How can a small protein cover a surface that mixes oily side chains, charged groups and exposed backbone, and give each a suitable partner? That is the problem posed by this site on a rhodanese domain-containing protein from Pseudomonadota.

The target: MFIDVRTRTEAMFVGMPSAVDALVPFVETEDLMTTWDNARSAYKLEPVQDFVPEINRRLKEKQLTKEDIVVLICRSGDRSSRAVNRLAEDGFKRVYTVADGFEGDMSKDGRRNVNGWKNADLPWSYKLDKSKMYFAK

The starting binder, 93 residues long: MSYEELVAEALAAARSPEERAAIERPASGEMTPEEKEVIRLLYRLQGGSVETYETFARRMPGRLLSAEEVRLEEESGSGALRRLAKFRAALSR

Predicted structure:
Amino acid sequence: MFIDVRTRTEAMFVGMPSAVDALVPFVETEDLMTTWDNARSAYKLEPVQDFVPEINRRLKEKQLTKEDIVVLICRSGDRSSRAVNRLAEDGFKRVYTVADGFEGDMSKDGRRNVNGWKNADLPWSYKLDKSKMYFAK
Amino acid sequence: MSYEELVAEALAAARSPEERAAIERPASGEMTPEEKEVIRLLYRLQGGSVETYETFARRMPGRLLSAEEVRLEEESGSGALRRLAKFRAALSR
């Protein structure tokens, strides 16, 4: 199973790897995005409380278990590395991260043109599939 | 800084034989059976791809890290395995 753990807005505006089975955000913005994170120079992101339950639901849809391969991808590798640890702590046996992420690292001039799935021209698209998307409840 | 210099720095900071092996394995150029299995899975999942498996697969080695490799990096405190993987991914573009 291949899981994108980015925010919904990242998937919507930046695109997604073609091979992704589902978007399951590890962190998300607040509903109204009212809080600034000074250390990150961005709107504050909070842990998604149903992260593991949602991954388990997606596994069941595919008749998969915690014994099966799960690959995670985020923007640049930081979120997906934390998410891999979170899944391993919950008994997932074969979890991997895409270390450079979808967009990759930021260059010194503030652009993401160094590495990443998208820059490598690995299969990706702006076209979203609703059945793969995340809907909070 | 070169990839070889990064490997040398990582090896100098390595705390265990397991960490050293994880640092050195990608430099050999060999994919593990597990890495091959993951890459085949990712290729299959994209369904109806216009590119060949060989074209896809050659860009994938070195950018994948297992949960165990992430844990080894965290125990050392170095960040070396992720940094090396990101460097390899840049080289395979």

Every structure and effect on binding here is a computed estimate, not a measurement. Each mutant is made from, and compared with, the best design so far, called the template.

## Positions 51 and 89

Is E51->R + A89->S neutral for predicted binding? No, it is detrimental. The binder's loop residue 51, previously without a steady contact, hydrogen bonds to the backbone of target D121. S89 keeps alanine's contact with target D100 and adds a hydrogen bond. These apparent gains do not explain the decline.

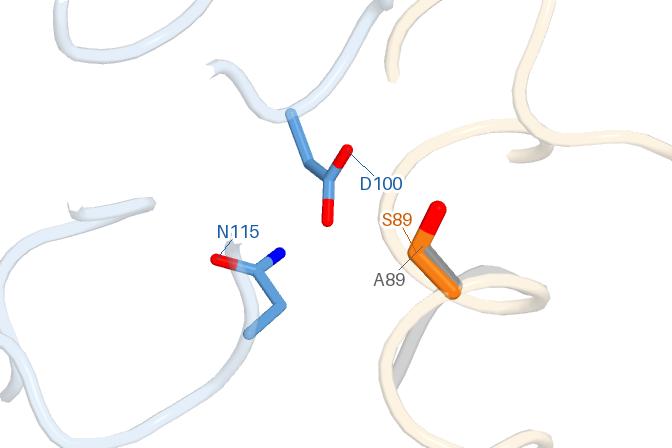
A89->S beside target D100 and N115, with the old side chain gray, the new one orange and target residues blue. These views use one predicted model apiece and draw its polar contacts as dashes; a bond that most other predictions lack is treated as absent in the text.

## Positions 34 and 51

Is tighter or looser binding expected after E34->Y + E51->V? Much looser. In the template, the binder's E34 only grazes target Y96, and E51 has no steady partner. The mutant cannot be placed reliably on the target, so the cause stays unclear.

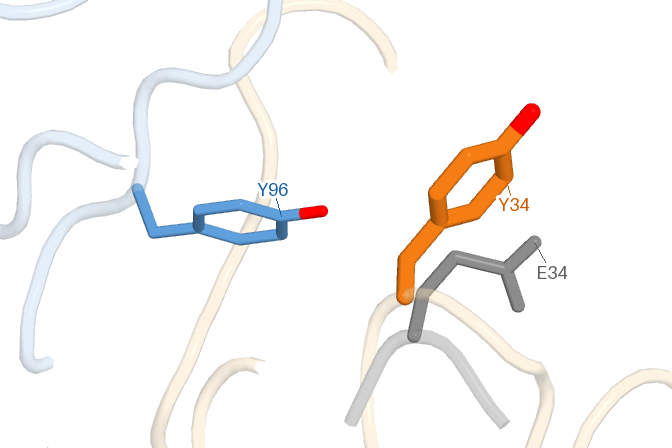
E34->Y near target Y96.

## Positions 41 and 56

Is predicted binding preserved, improved or reduced following L41->M + F56->L? Reduced. Residue 41, in the binder's helix 3, shifts from target I69 to V71. In helix 4, F56 lies against target W117, L122 and P123, whereas leucine just brushes L122. The smaller side chain may leave this hydrophobic patch underfilled, though either replacement could be responsible.

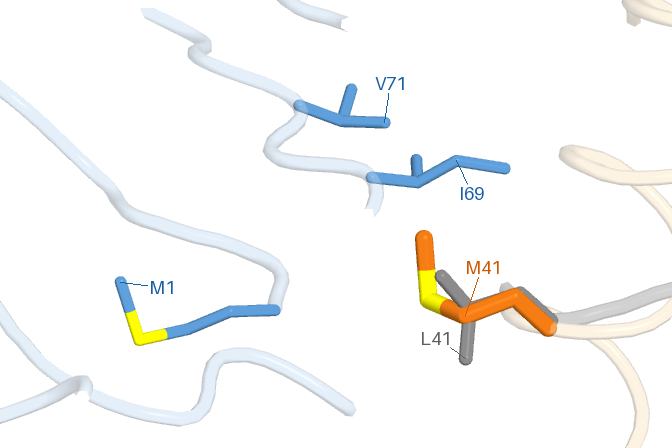
L41->M with target M1, I69 and V71.

## Positions 37 and 49

Would you expect binding to get worse or better with E37->P + S49->D? Better, most likely, and this mutant becomes the template. Proline gives up E37's salt bridge to target R94 and most of its contact with target I69. Loop residue 49 has no steady partner before or after, so the contacts leave the gain unexplained.

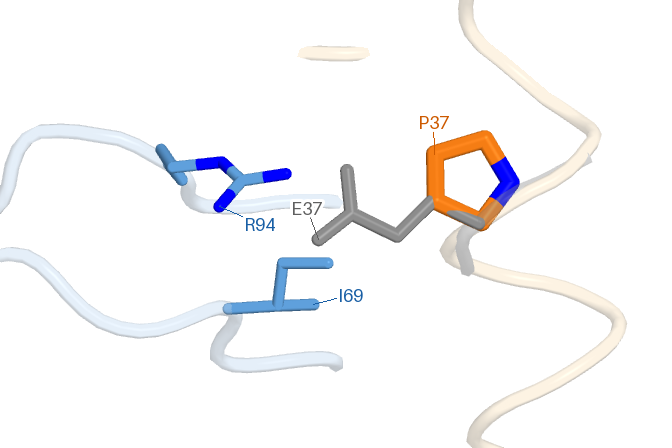
E37->P with target I69 and R94.

## Positions 24 and 37

Does E24->R + P37->E favour or disfavour predicted binding? It disfavours it. Glutamate recovers its contacts with target I69 and R94, while residue 24, in helix 2, makes no steady contact either way. The binder's A67 and V70 both lose target V84, which may offset the restored salt bridge.

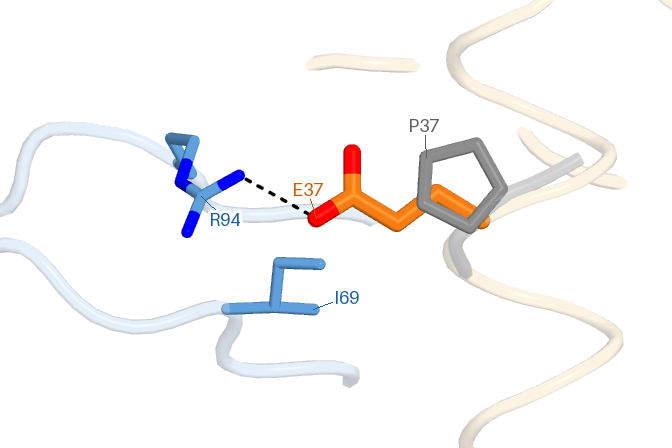
P37->E beside target I69 and R94.

## Positions 37 and 45

Is P37->E + L45->K a neutral change in the prediction? No, it is harmful. E37 again pairs with target R94. K45, in helix 3, keeps leucine's contacts with target A19 and D21 and forms a salt bridge to the latter. Hydrophobic contacts with target V84 and V98 lapse elsewhere. Exposed charge pairs compete with water and may repay little.

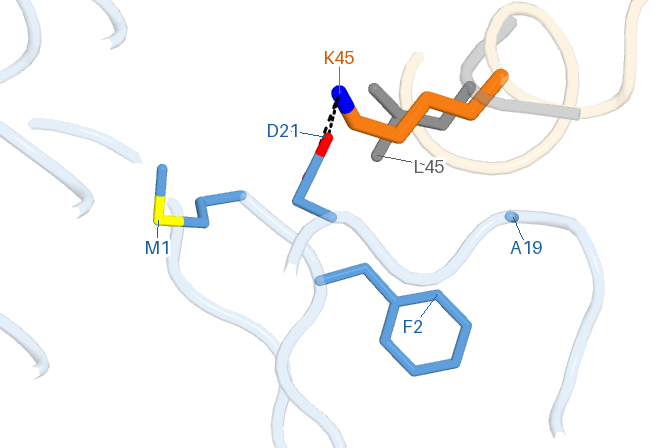
L45->K with target M1, F2, A19 and D21.

## Positions 38 and 63

Tighter or looser predicted binding after V38->Y + R63->G? Far looser, with no dependable bound structure. In the template, the binder's V38 nestles against target I69 and Y96. Its R63 lies along target V98 and L122, forms a salt bridge with D100 and bonds backbone to backbone with A99. Tyrosine may crowd the first site, while glycine removes the side chain from the second.

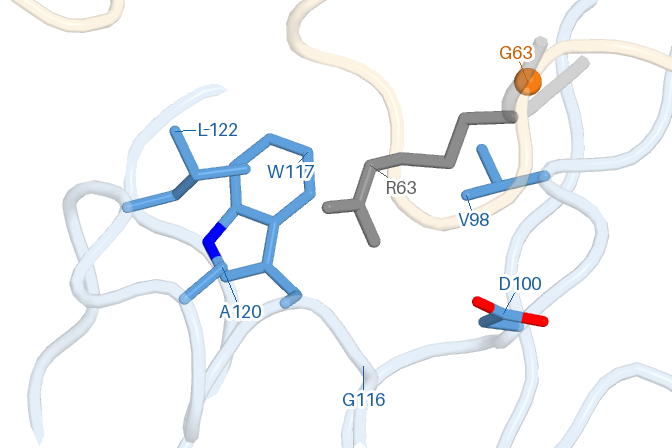
R63->G with target V98, D100, W117 and L122.

## Positions 26 and 37

Does P26->I + P37->E preserve, improve or reduce expected binding? It improves it, giving a new template that retains D49. E37 regains target I69 and R94, although a few contacts fade elsewhere. Residue 26 has no steady target contact in either form. Since restoring E37 also accompanied declines, I26 may matter, perhaps by steadying the binder's helix 2.

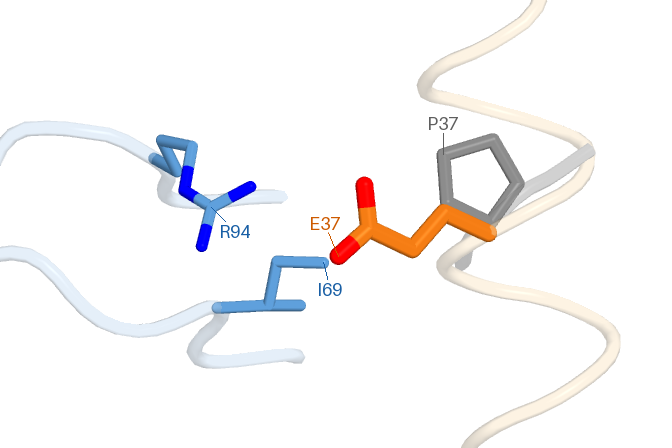
P37->E near target I69 and R94.

## Positions 34 and 70

Does the model make binding worse or better with E34->G + V70->K? Worse. In this template the binder's E34 touches target R94 and hydrogen bonds to Y96, while glycine scarcely reaches Y96. In helix 5, K70 keeps target S81 but trades V84 for T97. Glycine tends to loosen helices, and lysine is a poor partner for valine, so both may cost something.

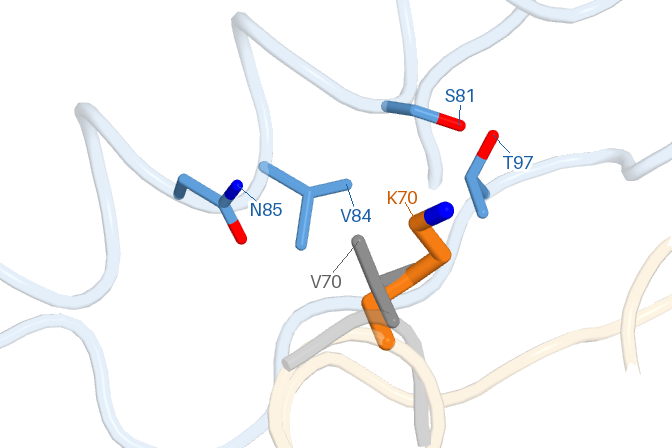
V70->K with target S81, V84, N85 and T97.

## Positions 34 and 67

Is binding predicted to be favoured or disfavoured by E34->R + A67->G? Disfavoured. R34 still hydrogen bonds to target Y96 but leaves target R94, whose charge it now shares. G67 keeps its backbone bond to target V95 but, lacking alanine's methyl group, loses target V84, as does the binder's V70. Even a methyl may be useful here.

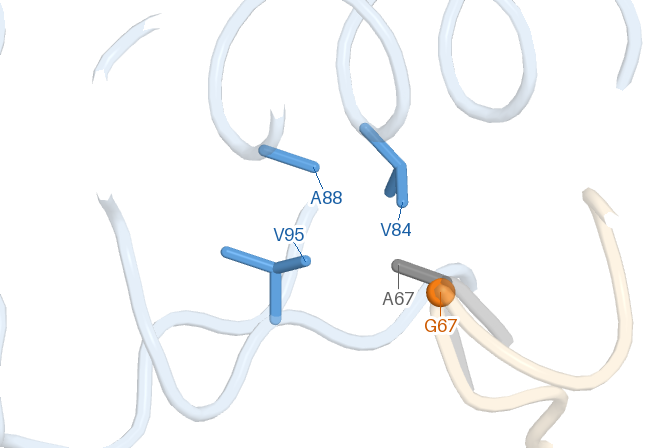
A67->G with target V84, A88 and V95.

## Positions 46 and 74

Should Q46->N + E74->L be neutral for binding? No, it is predicted to be very damaging. Shortening the binder's residue 46 keeps target P123 but loses A19. In helix 5, leucine cannot reproduce E74's hydrogen bond to target N85. Reach and polarity plausibly both matter, though their shares cannot be separated.

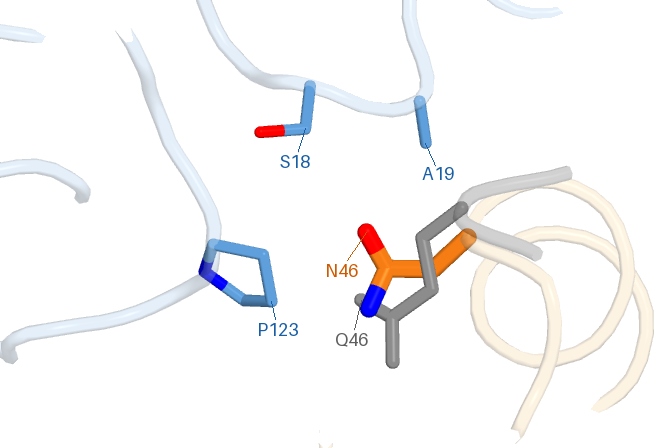
Q46->N with target S18, A19 and P123.

## Positions 38 and 59

Is the modelled binding tighter or looser after V38->I + R59->L? Looser. I38 keeps target I69 and Y96 and reaches V71, but the binder's L42 loses V71, so the contact merely changes hands. In helix 4, L59 still touches target L122 but cannot make arginine's hydrogen bonds to the backbone of target A120 and D121, a plausible cost.

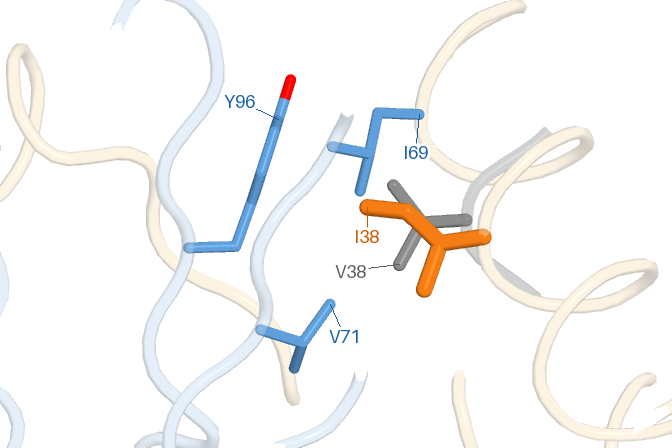
V38->I with target I69, V71 and Y96.

## Positions 3 and 24

Following Y3->L + E24->R, is predicted binding preserved, improved or reduced? Improved, and both replacements enter the template. Neither position, in helices 1 and 2, steadily touches the target before or after. The binder's R82 gains a hydrogen bond to target S81, so the effect may be indirect. R24 earlier appeared in a weaker mutant, and neither replacement can take sole credit.

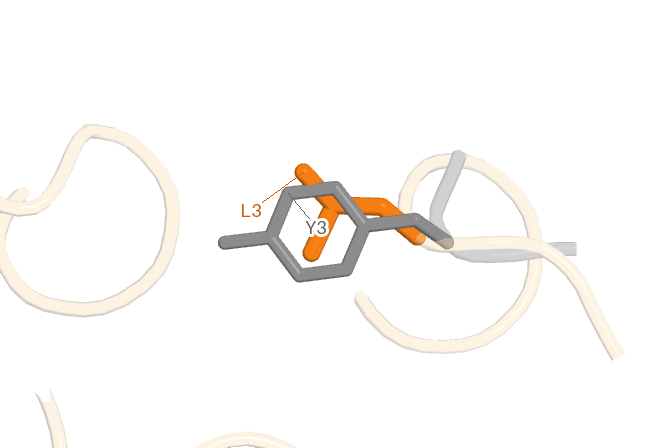
Y3->L, with no target residue close enough to draw.

## Positions 38 and 63

Is binding likely to get worse or better with V38->Y + R63->N? Much worse, by the prediction. Y38 moves from target I69 and Y96 to F2 and V71, and the binder's E34 loses target R94 and its hydrogen bond to Y96. N63 keeps the backbone bond to target A99, but loses V98 and L122 and holds D100 by a hydrogen bond instead of a salt bridge. Both sharp declines with Y38 also remove R63, so the blame cannot be divided.

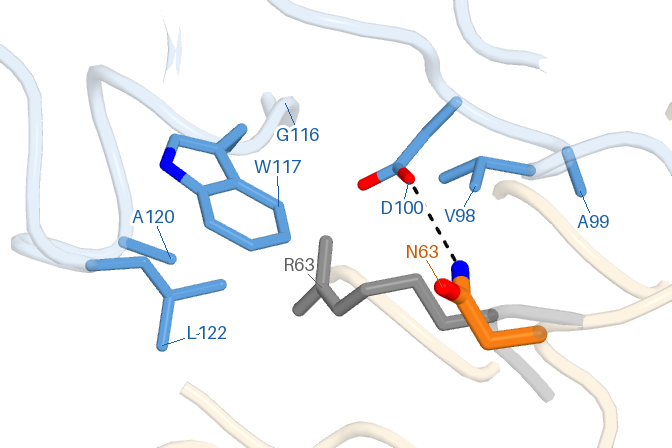
R63->N with target V98, A99, D100 and L122.

## Positions 35 and 41

Does E35->P + L41->Y work for or against predicted binding? Against it. Y41 keeps target I69, touches M1 and hydrogen bonds to its backbone. But P35 loses target Y96, and the binder's E34 and L45 lose target R94 and A19, respectively. Proline's rigidity or tyrosine's bulk may unsettle helix 3.

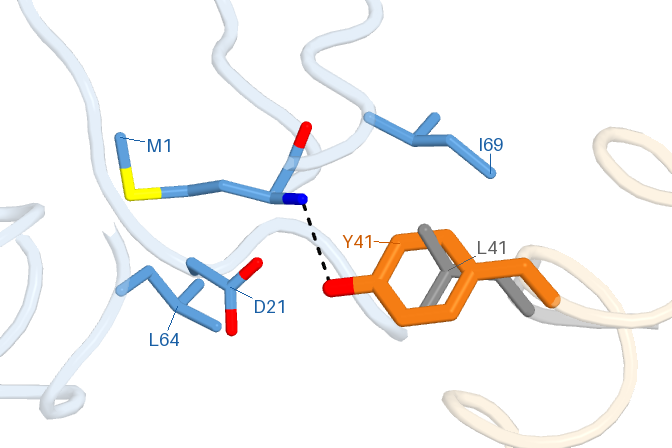
L41->Y with target M1, D21, L64 and I69.

## Positions 34 and 37

Would you expect E34->D + E37->R to be neutral? No, predicted binding suffers. Both template glutamates form salt bridges with target R94. D34 keeps the charge but seems too short, losing R94 and barely meeting target Y96. R37 still rests on target I69 but brings a positive charge near R94, which probably repels it.

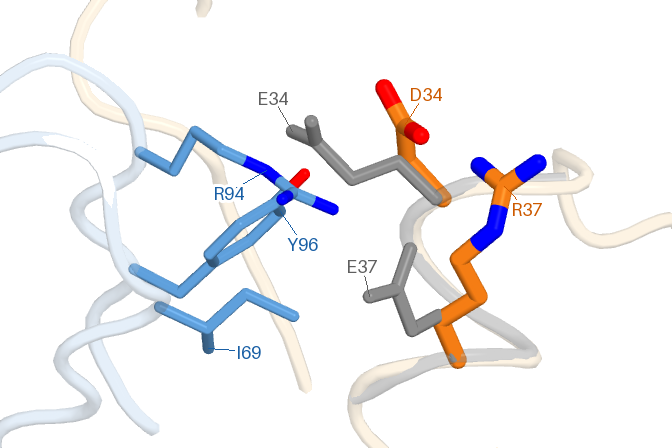
E34->D + E37->R with target I69, R94 and Y96.

## Positions 34 and 45

Tighter or looser in the model after E34->Q + L45->F? Looser. Glutamine has glutamate's length without its charge, and Q34 loses target R94 and most contact with Y96. F45 keeps neither of leucine's partners, target A19 and D21, suggesting that the ring fits poorly there.

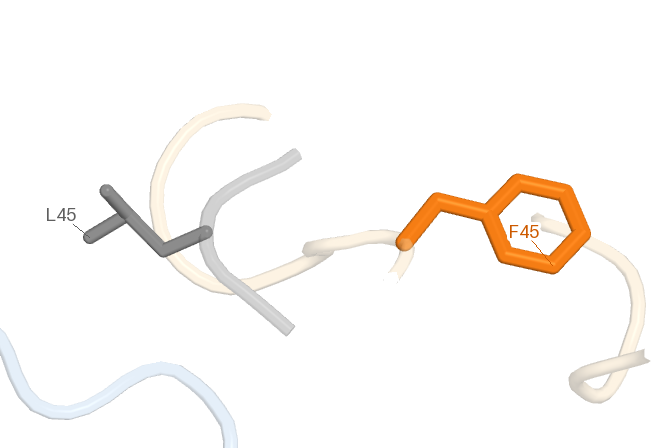
L45->F, with the old binder laid onto the new pose and no target residue close enough to draw.

## Positions 35 and 63

Is expected binding preserved, improved or reduced by E35->A + R63->Y? Greatly reduced. A35 hardly touches target Y96. Y63 retains target V98, D100 and the A99 backbone bond, but loses L122 and the salt bridge, while the binder's E51 and F56 leave target P123. Another sharp decline without R63, this time with V38 intact, strengthens the case for arginine.

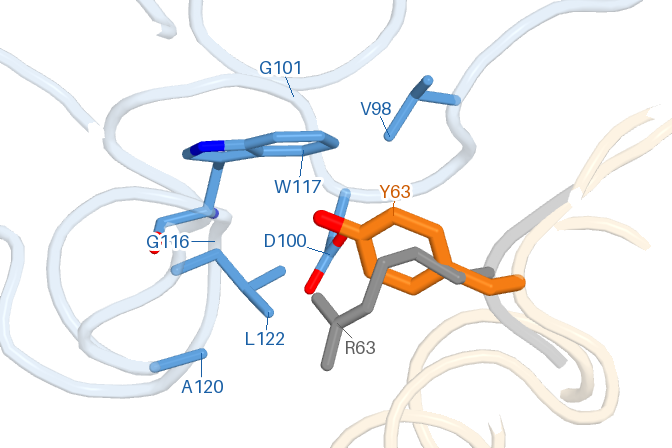
R63->Y with target V98, D100, W117 and L122.

## Positions 45 and 86

Do you expect worse or better binding with L45->R + K86->P? Far worse, most likely. R45 gains a salt bridge to target D21 but approaches the positive target K62. In helix 6, P86 loses lysine's salt bridge to target D105, its hydrogen bond to the S76 backbone and its contacts with A99 and D100. Proline may also distort that helix.

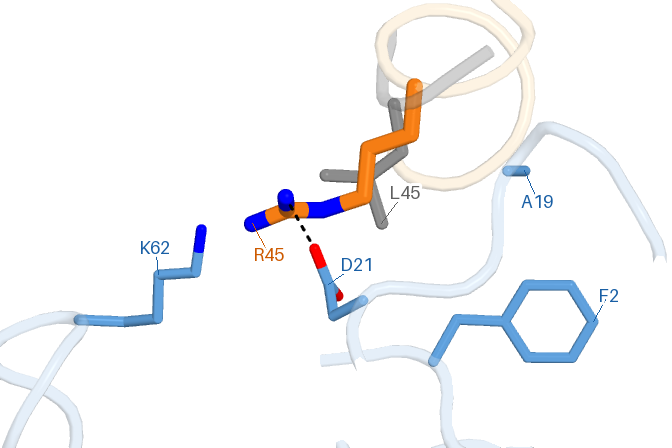
L45->R with target F2, A19, D21 and K62.

## What this target wants

The best design carries Y3->L + E24->R + P26->I + S49->D and is predicted to bind far better than the start: MSLEELVAEALAAARSPEERAAIRRIASGEMTPEEKEVIRLLYRLQGGDVETYETFARRMPGRLLSAEEVRLEEESGSGALRRLAKFRAALSR

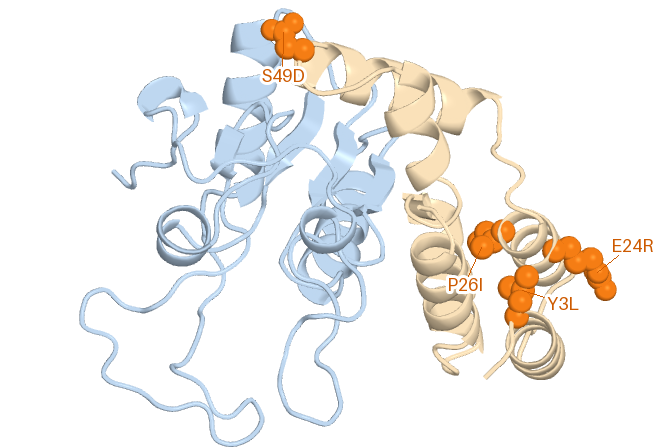
The final complex, with the target pale blue, the binder pale orange and side chains that differ from the start as orange spheres.

None of the retained replacements steadily touches the target, so the predictions favour keeping the original contact residues and exploring the positions behind them. Because replacements came in pairs, each preference for a single side chain is an inference.

The predicted interface centres on backbone pairing of the binder's R63, L65 and A67 with target A99, T97 and V95. Around it, the predictions favour modest hydrophobic side chains at binder positions 38, 41, 42 and 45, facing target F2, A19, I69, V71 and Y96. They also favour an aromatic ring at 56 against target W117, L122 and P123, and small nonpolar residues at 67 and 70 against target V84.

The favoured polar side chains are long ones: the binder's R63 and K86 for target D100 and D105, R59 for the target backbone at A120 and D121, Q46 for target A19 and P123, and E74 for target N85. Glutamate at 34 suits target R94 and Y96. It suits position 37 too, although a design with proline there also fared well.

The predictions argue against bulky rings along helix 3, positive charge at 45 or beside target R94, and shortening the side chains that reach these polar partners. A new hydrogen bond or salt bridge is no assurance of better predicted binding, especially when existing contacts are lost along the way.